# Nanobody variants against a winged helix protein from Acetobacteraceae

The starting design was a 123-residue nanobody (VHH), modelled with all three CDR loops against a winged helix DNA-binding domain-containing protein from Acetobacteraceae.

Target sequence: MKKSADWLARREAALALLRRLREVDQRVGVKNSRIAFDIALLFYEGAAASPAALSVDQIAALTGYSGPTVRLVLKRLMEGETITTSRRVGKTQLYEMTPKGRSGFDEYVTALLEFNAG

Starting design: EVQLVESGGGLVKPGGSLRLSCAASGFTRYLLSMAWFRQAPGKEREFVSAINLFGNTEYARSVKGRFTISRDNAKNSLYLQMNSLRAEDTAVYYCAASLLWSVRTSEESYEYWGQGTLVTVSS

Modelled complex:
Amino acid sequence: MKKSADWLARREAALALLRRLREVDQRVGVKNSRIAFDIALLFYEGAAASPAALSVDQIAALTGYSGPTVRLVLKRLMEGETITTSRRVGKTQLYEMTPKGRSGFDEYVTALLEFNAG
Amino acid sequence: EVQLVESGGGLVKPGGSLRLSCAASGFTRYLLSMAWFRQAPGKEREFVSAINLFGNTEYARSVKGRFTISRDNAKNSLYLQMNSLRAEDTAVYYCAASLLWSVRTSEESYEYWGQGTLVTVSS
């Protein structure tokens, strides 16, 4: 099916949006890691109900990644100050998103809402 | 593609019980929270109850203590046990599901919807 001129124009705007979102990846510390993005996104969702805390086992259940992989990526996200330790329940450590992480992920939402509006 | 099919609706007397079911098919690993909503004739659709993958729940105030939501993750099925039914519980009940893991009460939080099943509570 032939693409309309409108579709082609919207295609270019969408490509510009994709590049904008990739710049945000760098600021939120998830560049070059799909797993880091997936895990941080879980916490961003919970931050709207704020603060939502998740354990390694919960993250593993939600994502399908192994516990060791989740732990490794959490260390990286904590080094980038996107995620931090939260309360402990028994022997289980919970984690939560930092204000920096929330503000960073808000940039994704803002970019998407601005694109959708206009 | 995710499809949600409700069943179990029907006519029941006040004070009676009814169990609703919702079968989800075509789901991905990310179908993480599920909910029941209802709509009475002439009224807006309202939240009834929700449950997530971990079993965390929320209930509308009007049904708390009378209704019990549950899910069977292995069957990818959602249930609503409705006890002590009242005339004001008469409505079309909708199953809903979301890619979000947190329990939410707003219908805008749910991407997938069933066609609904009618519950009539009448003498």
């Amino acid at each position: 099916m032939k693409k309309s001129a409108d579709w082609l124009a919207r295609r270019e705007a969408a490509l510009a949006l994709l590049r904008r979102l990739r710049e945000v990846d760098q600021r939120v510390g998830v560049k070059n890691s799909r797993i880091a993005f997936d895990i941080a996104l879980l916490f961003y969702e919970g931050a709207a109900a704020s603060p939502a805390a998740l354990s390694v086992d919960q993250i593993a259940a939600l994502t399908g990644y192994s516990g060791p992989t989740v732990r490794l990526v959490l260390k990286r996200l904590m080094e980038g100050e996107t995620i931090t330790t939260s309360r402990r329940v028994g022997k289980t450590q919970l984690y939560e998103m930092t204000p920096k992480g929330r503000s960073g992920f808000d940039e994704y939402v803002t970019a998407l809402l601005e694109f959708n509006a206009g | 593609e995710v499809q949600l099919v409700e069943s179990g609706g029907g006519l029941v007397k006040p004070g009676g019980s009814l169990r609703l079911s919702c079968a989800a098919s075509g789901f991905t690993r990310y179908l993480l929270s599920m909910a029941w909503f209802r709509q009475a004739p002439g009224k807006e659709r309202e939240f009834v109850s929700a449950i997530n993958l971990f079993g965390n729940t929320e209930y509308a105030r009007s049904v708390k203590g009378r209704f019990t939501i549950s899910r069977d993750n292995a069957k990818n099925s959602l249930y609503l046990q409705m006890n002590s039914l009242r005339a004001e519980d008469t409505a079309v009940y909708y199953c809903a599901a979301s890619l979000l893991w947190s329990v939410r009460t707003s219908e805008e939080s749910y991407e997938y919807w069933g066609q609904g099943t009618l519950v009539t509570v009448s003498s």

Residues are numbered sequentially along each chain, not by an antibody scheme. CDR3 supplied most of the contacts. Binder W101 lay against target L42, E45, A52, L54 and L62, with one hydrogen bond to the backbone of L42 and another from its own backbone to E45. On either side of it, binder L100 rested on target E45 and binder S102 hydrogen-bonded to that glutamate through both backbone and side chain. Binder F54 in CDR2 covered target Q58 and L62, and binder L32 in CDR1 also met L62.

All structures and binding outcomes here are computed predictions, and experiments might show otherwise. Each variant was built on and compared with the template, meaning the best design up to that point.

## W101Y+R104K+E111L

With W101Y+R104K+E111L, the complex was predicted to form about as readily, and the template was kept. Tyrosine at binder position 101 preserved both hydrogen bonds and the packing on target L42, E45 and L62, but lost A52 and L54. A smaller aromatic ring with a hydrogen-bond donor apparently could do much of tryptophan's job. Binder K104 only grazed target E45, as arginine had, and position 111 made no lasting contact in either form.

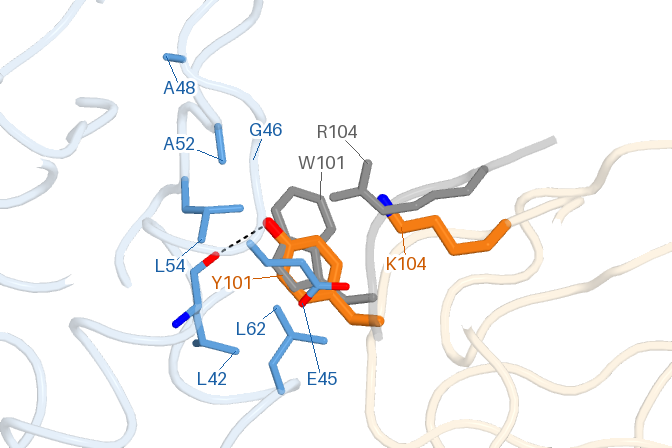
W101Y and R104K near target L42, E45, A52, L54 and L62, with old side chains in gray, new ones in orange and target residues in blue. Here and below, any dashes link polar atoms that lie close in one sampled model; the discussion ignores those that don't recur across predictions.

## L53Q+F54W+R104K

Owing to L53Q+F54W+R104K, the modelled complex weakened. In the template, binder L53 brushed target A61 and L62 while F54 packed against Q58 and L62. The variant could not be placed reliably, so its contacts are unknown. Added polarity and bulk may have suited this largely nonpolar patch poorly, but the changes were not separated.

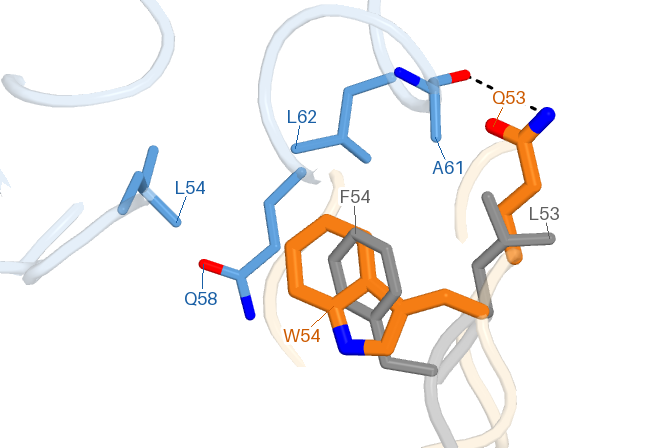
F54W and L53Q beside target L54, Q58, A61 and L62.

## F54Y

The F54Y variant's predicted binding was weaker than the template's. The change added only a hydroxyl to the ring that had rested on target Q58 and L62, yet no dependable pose remained. The site may have lacked room for the longer side chain, or a partner for its polar tip.

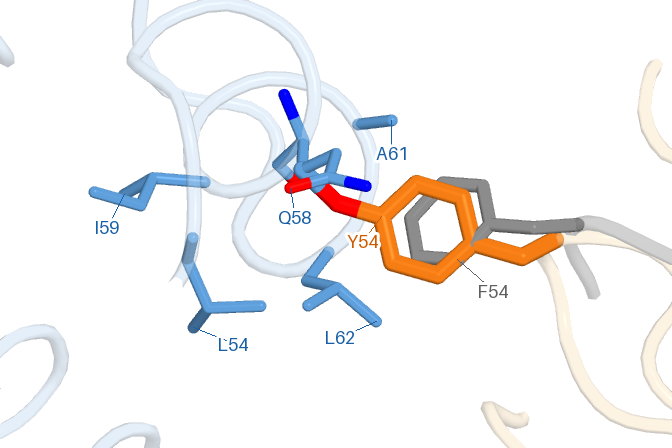
F54Y with target L54, Q58, I59, A61 and L62.

## F54Y+W101I+S102L

According to the structural model, F54Y+W101I+S102L decreased binding, and the variant's position was uncertain. Isoleucine lacks the broad ring of binder W101 and its donor for the backbone of target L42, while leucine cannot make serine's side-chain hydrogen bond to target E45. Since F54Y was unfavorable alone, the result said little about the other two changes.

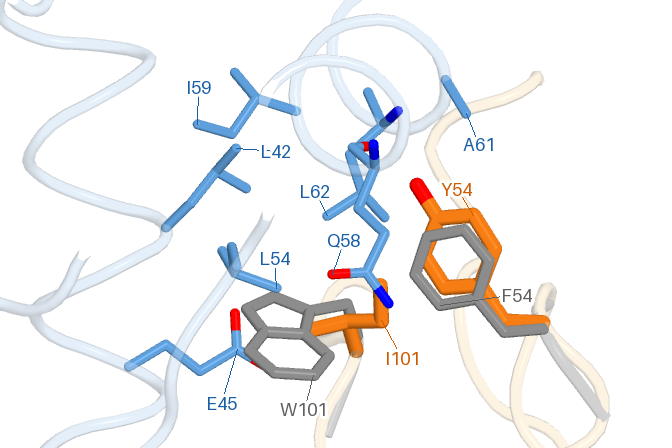
W101I and F54Y, laid onto the template's pose, near target L42, E45, Q58 and L62.

## R104S

For R104S, the computed verdict was a loss. Binder R104 had made only glancing contact with target E45, yet the serine variant had no trustworthy pose. That contact hardly explains the result, although longer-range attraction between arginine and glutamate might.

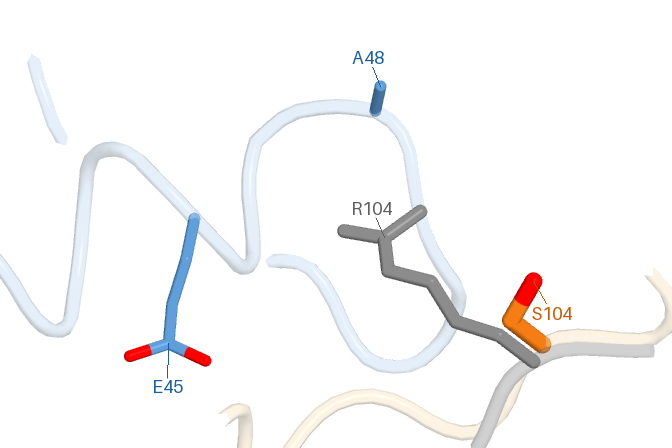
R104S with target E45 and A48.

## R104G

In the predictions, R104G appeared to compromise binding. Glycine removed the side chain that had skimmed target E45, and again no clear pose emerged. Serine and glycine both fared poorly while lysine was tolerated in the first variant, which suggests a preference for a long, positive residue at binder position 104.

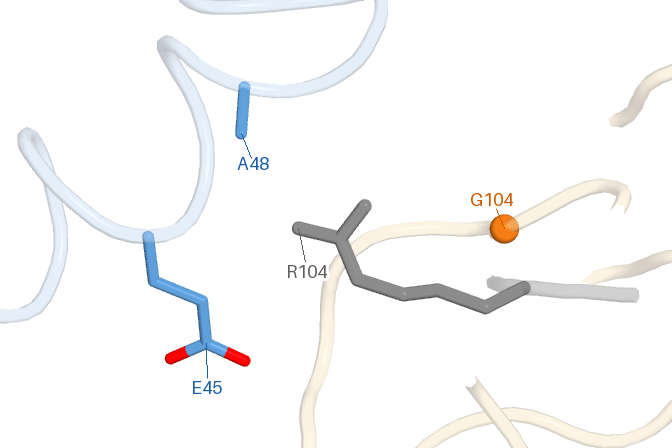
R104G with target E45 and A48.

## L100R

When the binder carried L100R, its complex was expected to form about as readily as the template's. Arginine packed against target E45 as leucine had. The pose shifted, bringing binder N56 onto target P51 and binder W101 onto target G46 and P51. Neither these extra contacts nor a positive charge beside the glutamate brought a net gain, so the starting design remained the template.

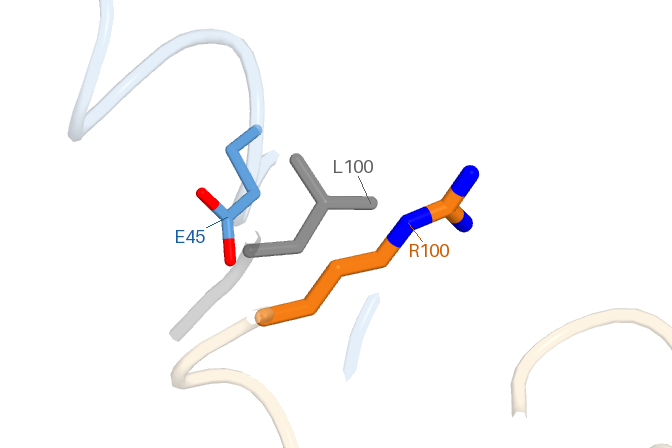
L100R beside target E45.

## R29H+L100N+W101L

With R29H+L100N+W101L, the predicted complex weakened greatly and had no reliable geometry. Binder R29 had only brushed target G64, but L100 had leaned on E45 and W101 had spanned the site from L42 to L62. Losing the tryptophan's ring and side-chain hydrogen bond is a plausible cause, though the other changes may have contributed.

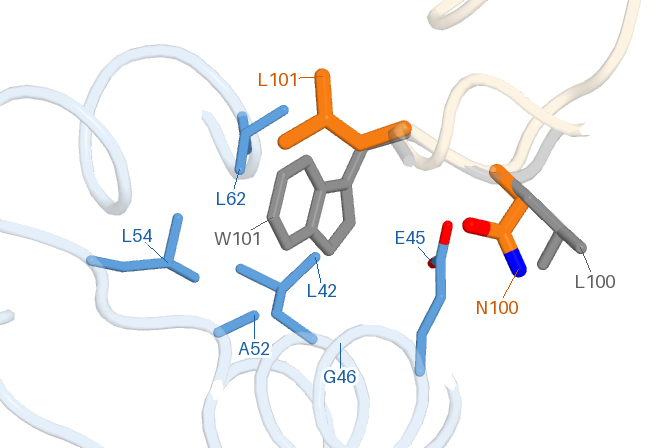
W101L and L100N, laid onto the template's pose, near target L42, E45, A52, L54 and L62.

## R29K+L32K+S102L

The R29K+L32K+S102L variant showed stronger computed binding and became the template. Binder L102 kept the backbone hydrogen bond to target E45 and replaced serine's side-chain bond with packing. Glutamate has a short hydrocarbon stem that a leucine can cover, which may have made the exchange worthwhile. Binder K32 lay on target L62 as leucine had, while K29 lost arginine's faint contact with target G64. No single change could be credited.

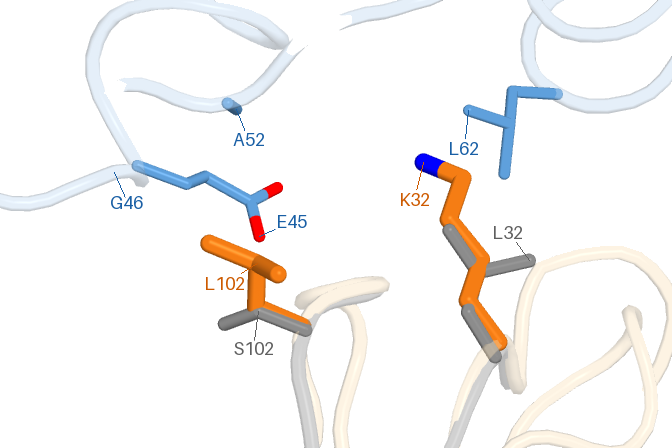
S102L and L32K with target E45, G46, A52 and L62.

## K29R

According to the model, K29R left binding essentially unaffected. The restored arginine lightly touched target T63 and G64, whereas lysine had no steady partner. This suggested that the preceding gain came from L32K, S102L or both. The template kept K29.

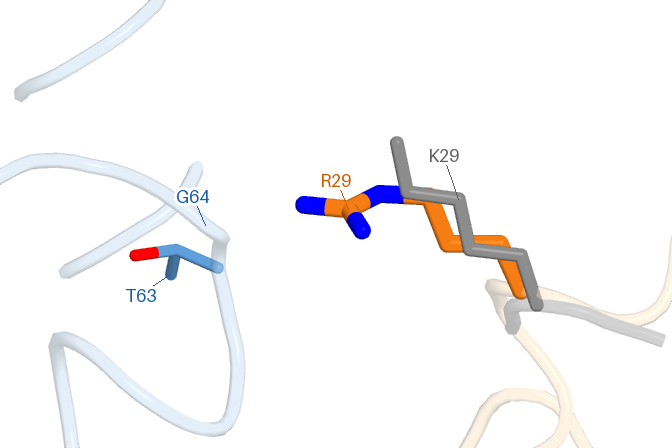
K29R near target T63 and G64.

## F54L

For F54L, the predicted verdict was a gain, and the change was carried forward. Leucine packed on the same target residues as phenylalanine, Q58 and L62, while binder K32 moved from target L62 to L42. A smaller, branched, fully nonpolar side chain may have fitted this helical surface better and let the neighboring loop settle differently. That reading also agrees with the poor result for the larger, more polar tyrosine.

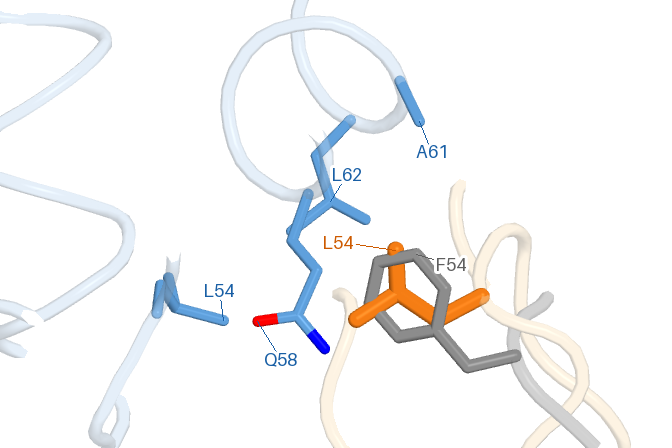
F54L against target L54, Q58, A61 and L62.

## Y30R

Y30R appeared neutral in the predictions and was not kept. Neither tyrosine nor arginine at binder position 30 held a stable contact with the target, which probably explains why such different chemistry mattered so little.

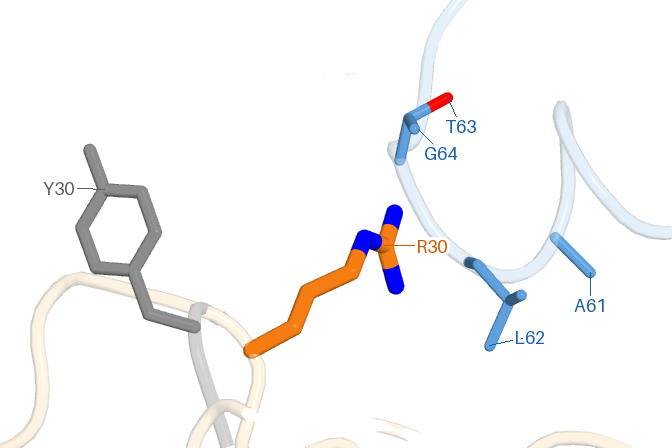
Y30R with target A61, L62, T63 and G64.

## K32W+L54T+L100K

Once the binder underwent K32W+L54T+L100K, its complex was predicted to form far less readily. All three positions had touched the target: K32 at L42, binder L54 at Q58 and L62, and L100 at E45. No convincing pose was found for the variant. Tryptophan may have crowded the interface, and threonine may have been too short and polar to replace leucine. L100K seems a less likely cause, since arginine had been tolerated there on an earlier template.

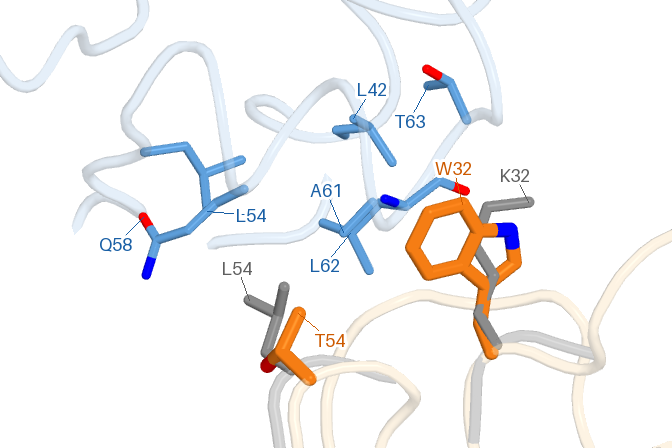
L54T and K32W, laid onto the template's pose, near target L42, Q58, A61 and L62.

## L54Y+L100W+L102F

Owing to L54Y+L100W+L102F, the modelled complex weakened sharply. Three binder leucines, one on target Q58 and L62 and two on target E45, became larger aromatics, and the nanobody could no longer be positioned with confidence. Excess bulk is a reasonable guess. Only tyrosine at position 54 had been unfavorable on its own, so the cost of the other two rings remained unknown.

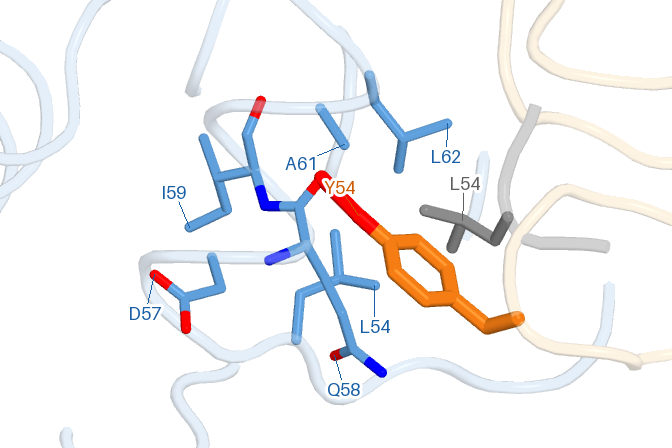
L54Y with target L54, D57, Q58, I59, A61 and L62.

## K32G+L99N+W101Y

The K32G+L99N+W101Y variant's predicted binding was far weaker than the template's. Binder G32 lost lysine's packing on target L42, and N99 lost leucine's slight contact with target E45. Binder Y101 still lay against target L42, E45 and L62 and kept its backbone hydrogen bond to E45, but it missed A52, L54 and the hydrogen bond to the L42 backbone. Tyrosine had retained that last bond in the first variant, so its adequacy may depend on support from surrounding residues.

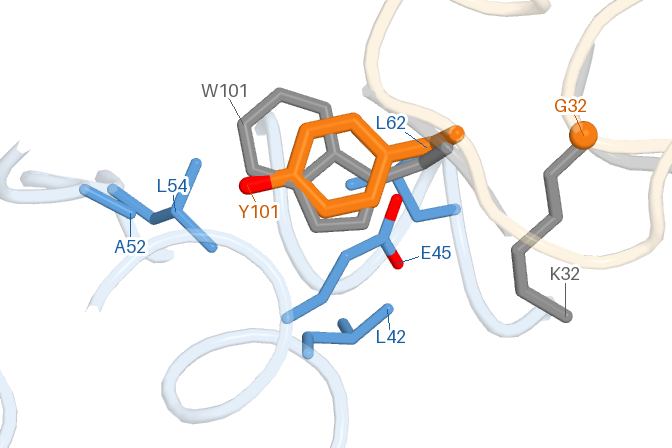
W101Y and K32G with target L42, E45, A52, L54 and L62.

## R29K+L32K+F54L+S102L: the final template

The best design of the series carried R29K+L32K+F54L+S102L. Its predicted binding ranked far above that of the start, and its interface was modelled with moderate confidence.

Final design: EVQLVESGGGLVKPGGSLRLSCAASGFTKYLKSMAWFRQAPGKEREFVSAINLLGNTEYARSVKGRFTISRDNAKNSLYLQMNSLRAEDTAVYYCAASLLWLVRTSEESYEYWGQGTLVTVSS

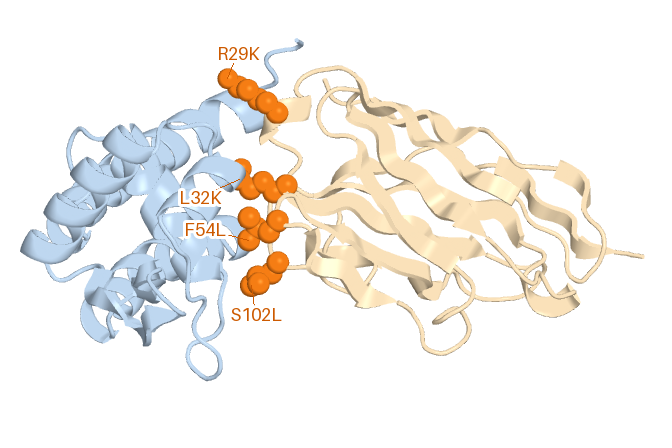
The whole final complex, with the target in pale blue, the binder in pale orange and the side chains that differ from the start as orange spheres.

## What this target wants from a binder

The predictions favored mostly nonpolar packing over target L42, L62 and Q58, together with packing and binder backbone hydrogen bonds at target E45. Binder position 101 was the center of the interface, where tryptophan offered both a broad ring and a donor for the backbone of target L42. Tyrosine sufficed in one combination, while leucine and isoleucine appeared only in poorer variants.

At binder position 54, the predictions favored compact, nonpolar leucine over phenylalanine, and phenylalanine over tyrosine. In the best design, binder L53 also rested on target L62, binder L100 and L102 on target E45, and binder K32 on target L42. The evidence for K32 and L102 was joint, and position 100 also accepted arginine. Position 104 seemed to need a long, positive side chain despite its slight contact, whereas positions 29 and 30 tolerated the single changes tried.

The models argued against tyrosine at binder position 54 and against serine or glycine at 104. The largest predicted losses came from combinations that altered the size or polarity of several packing residues at once.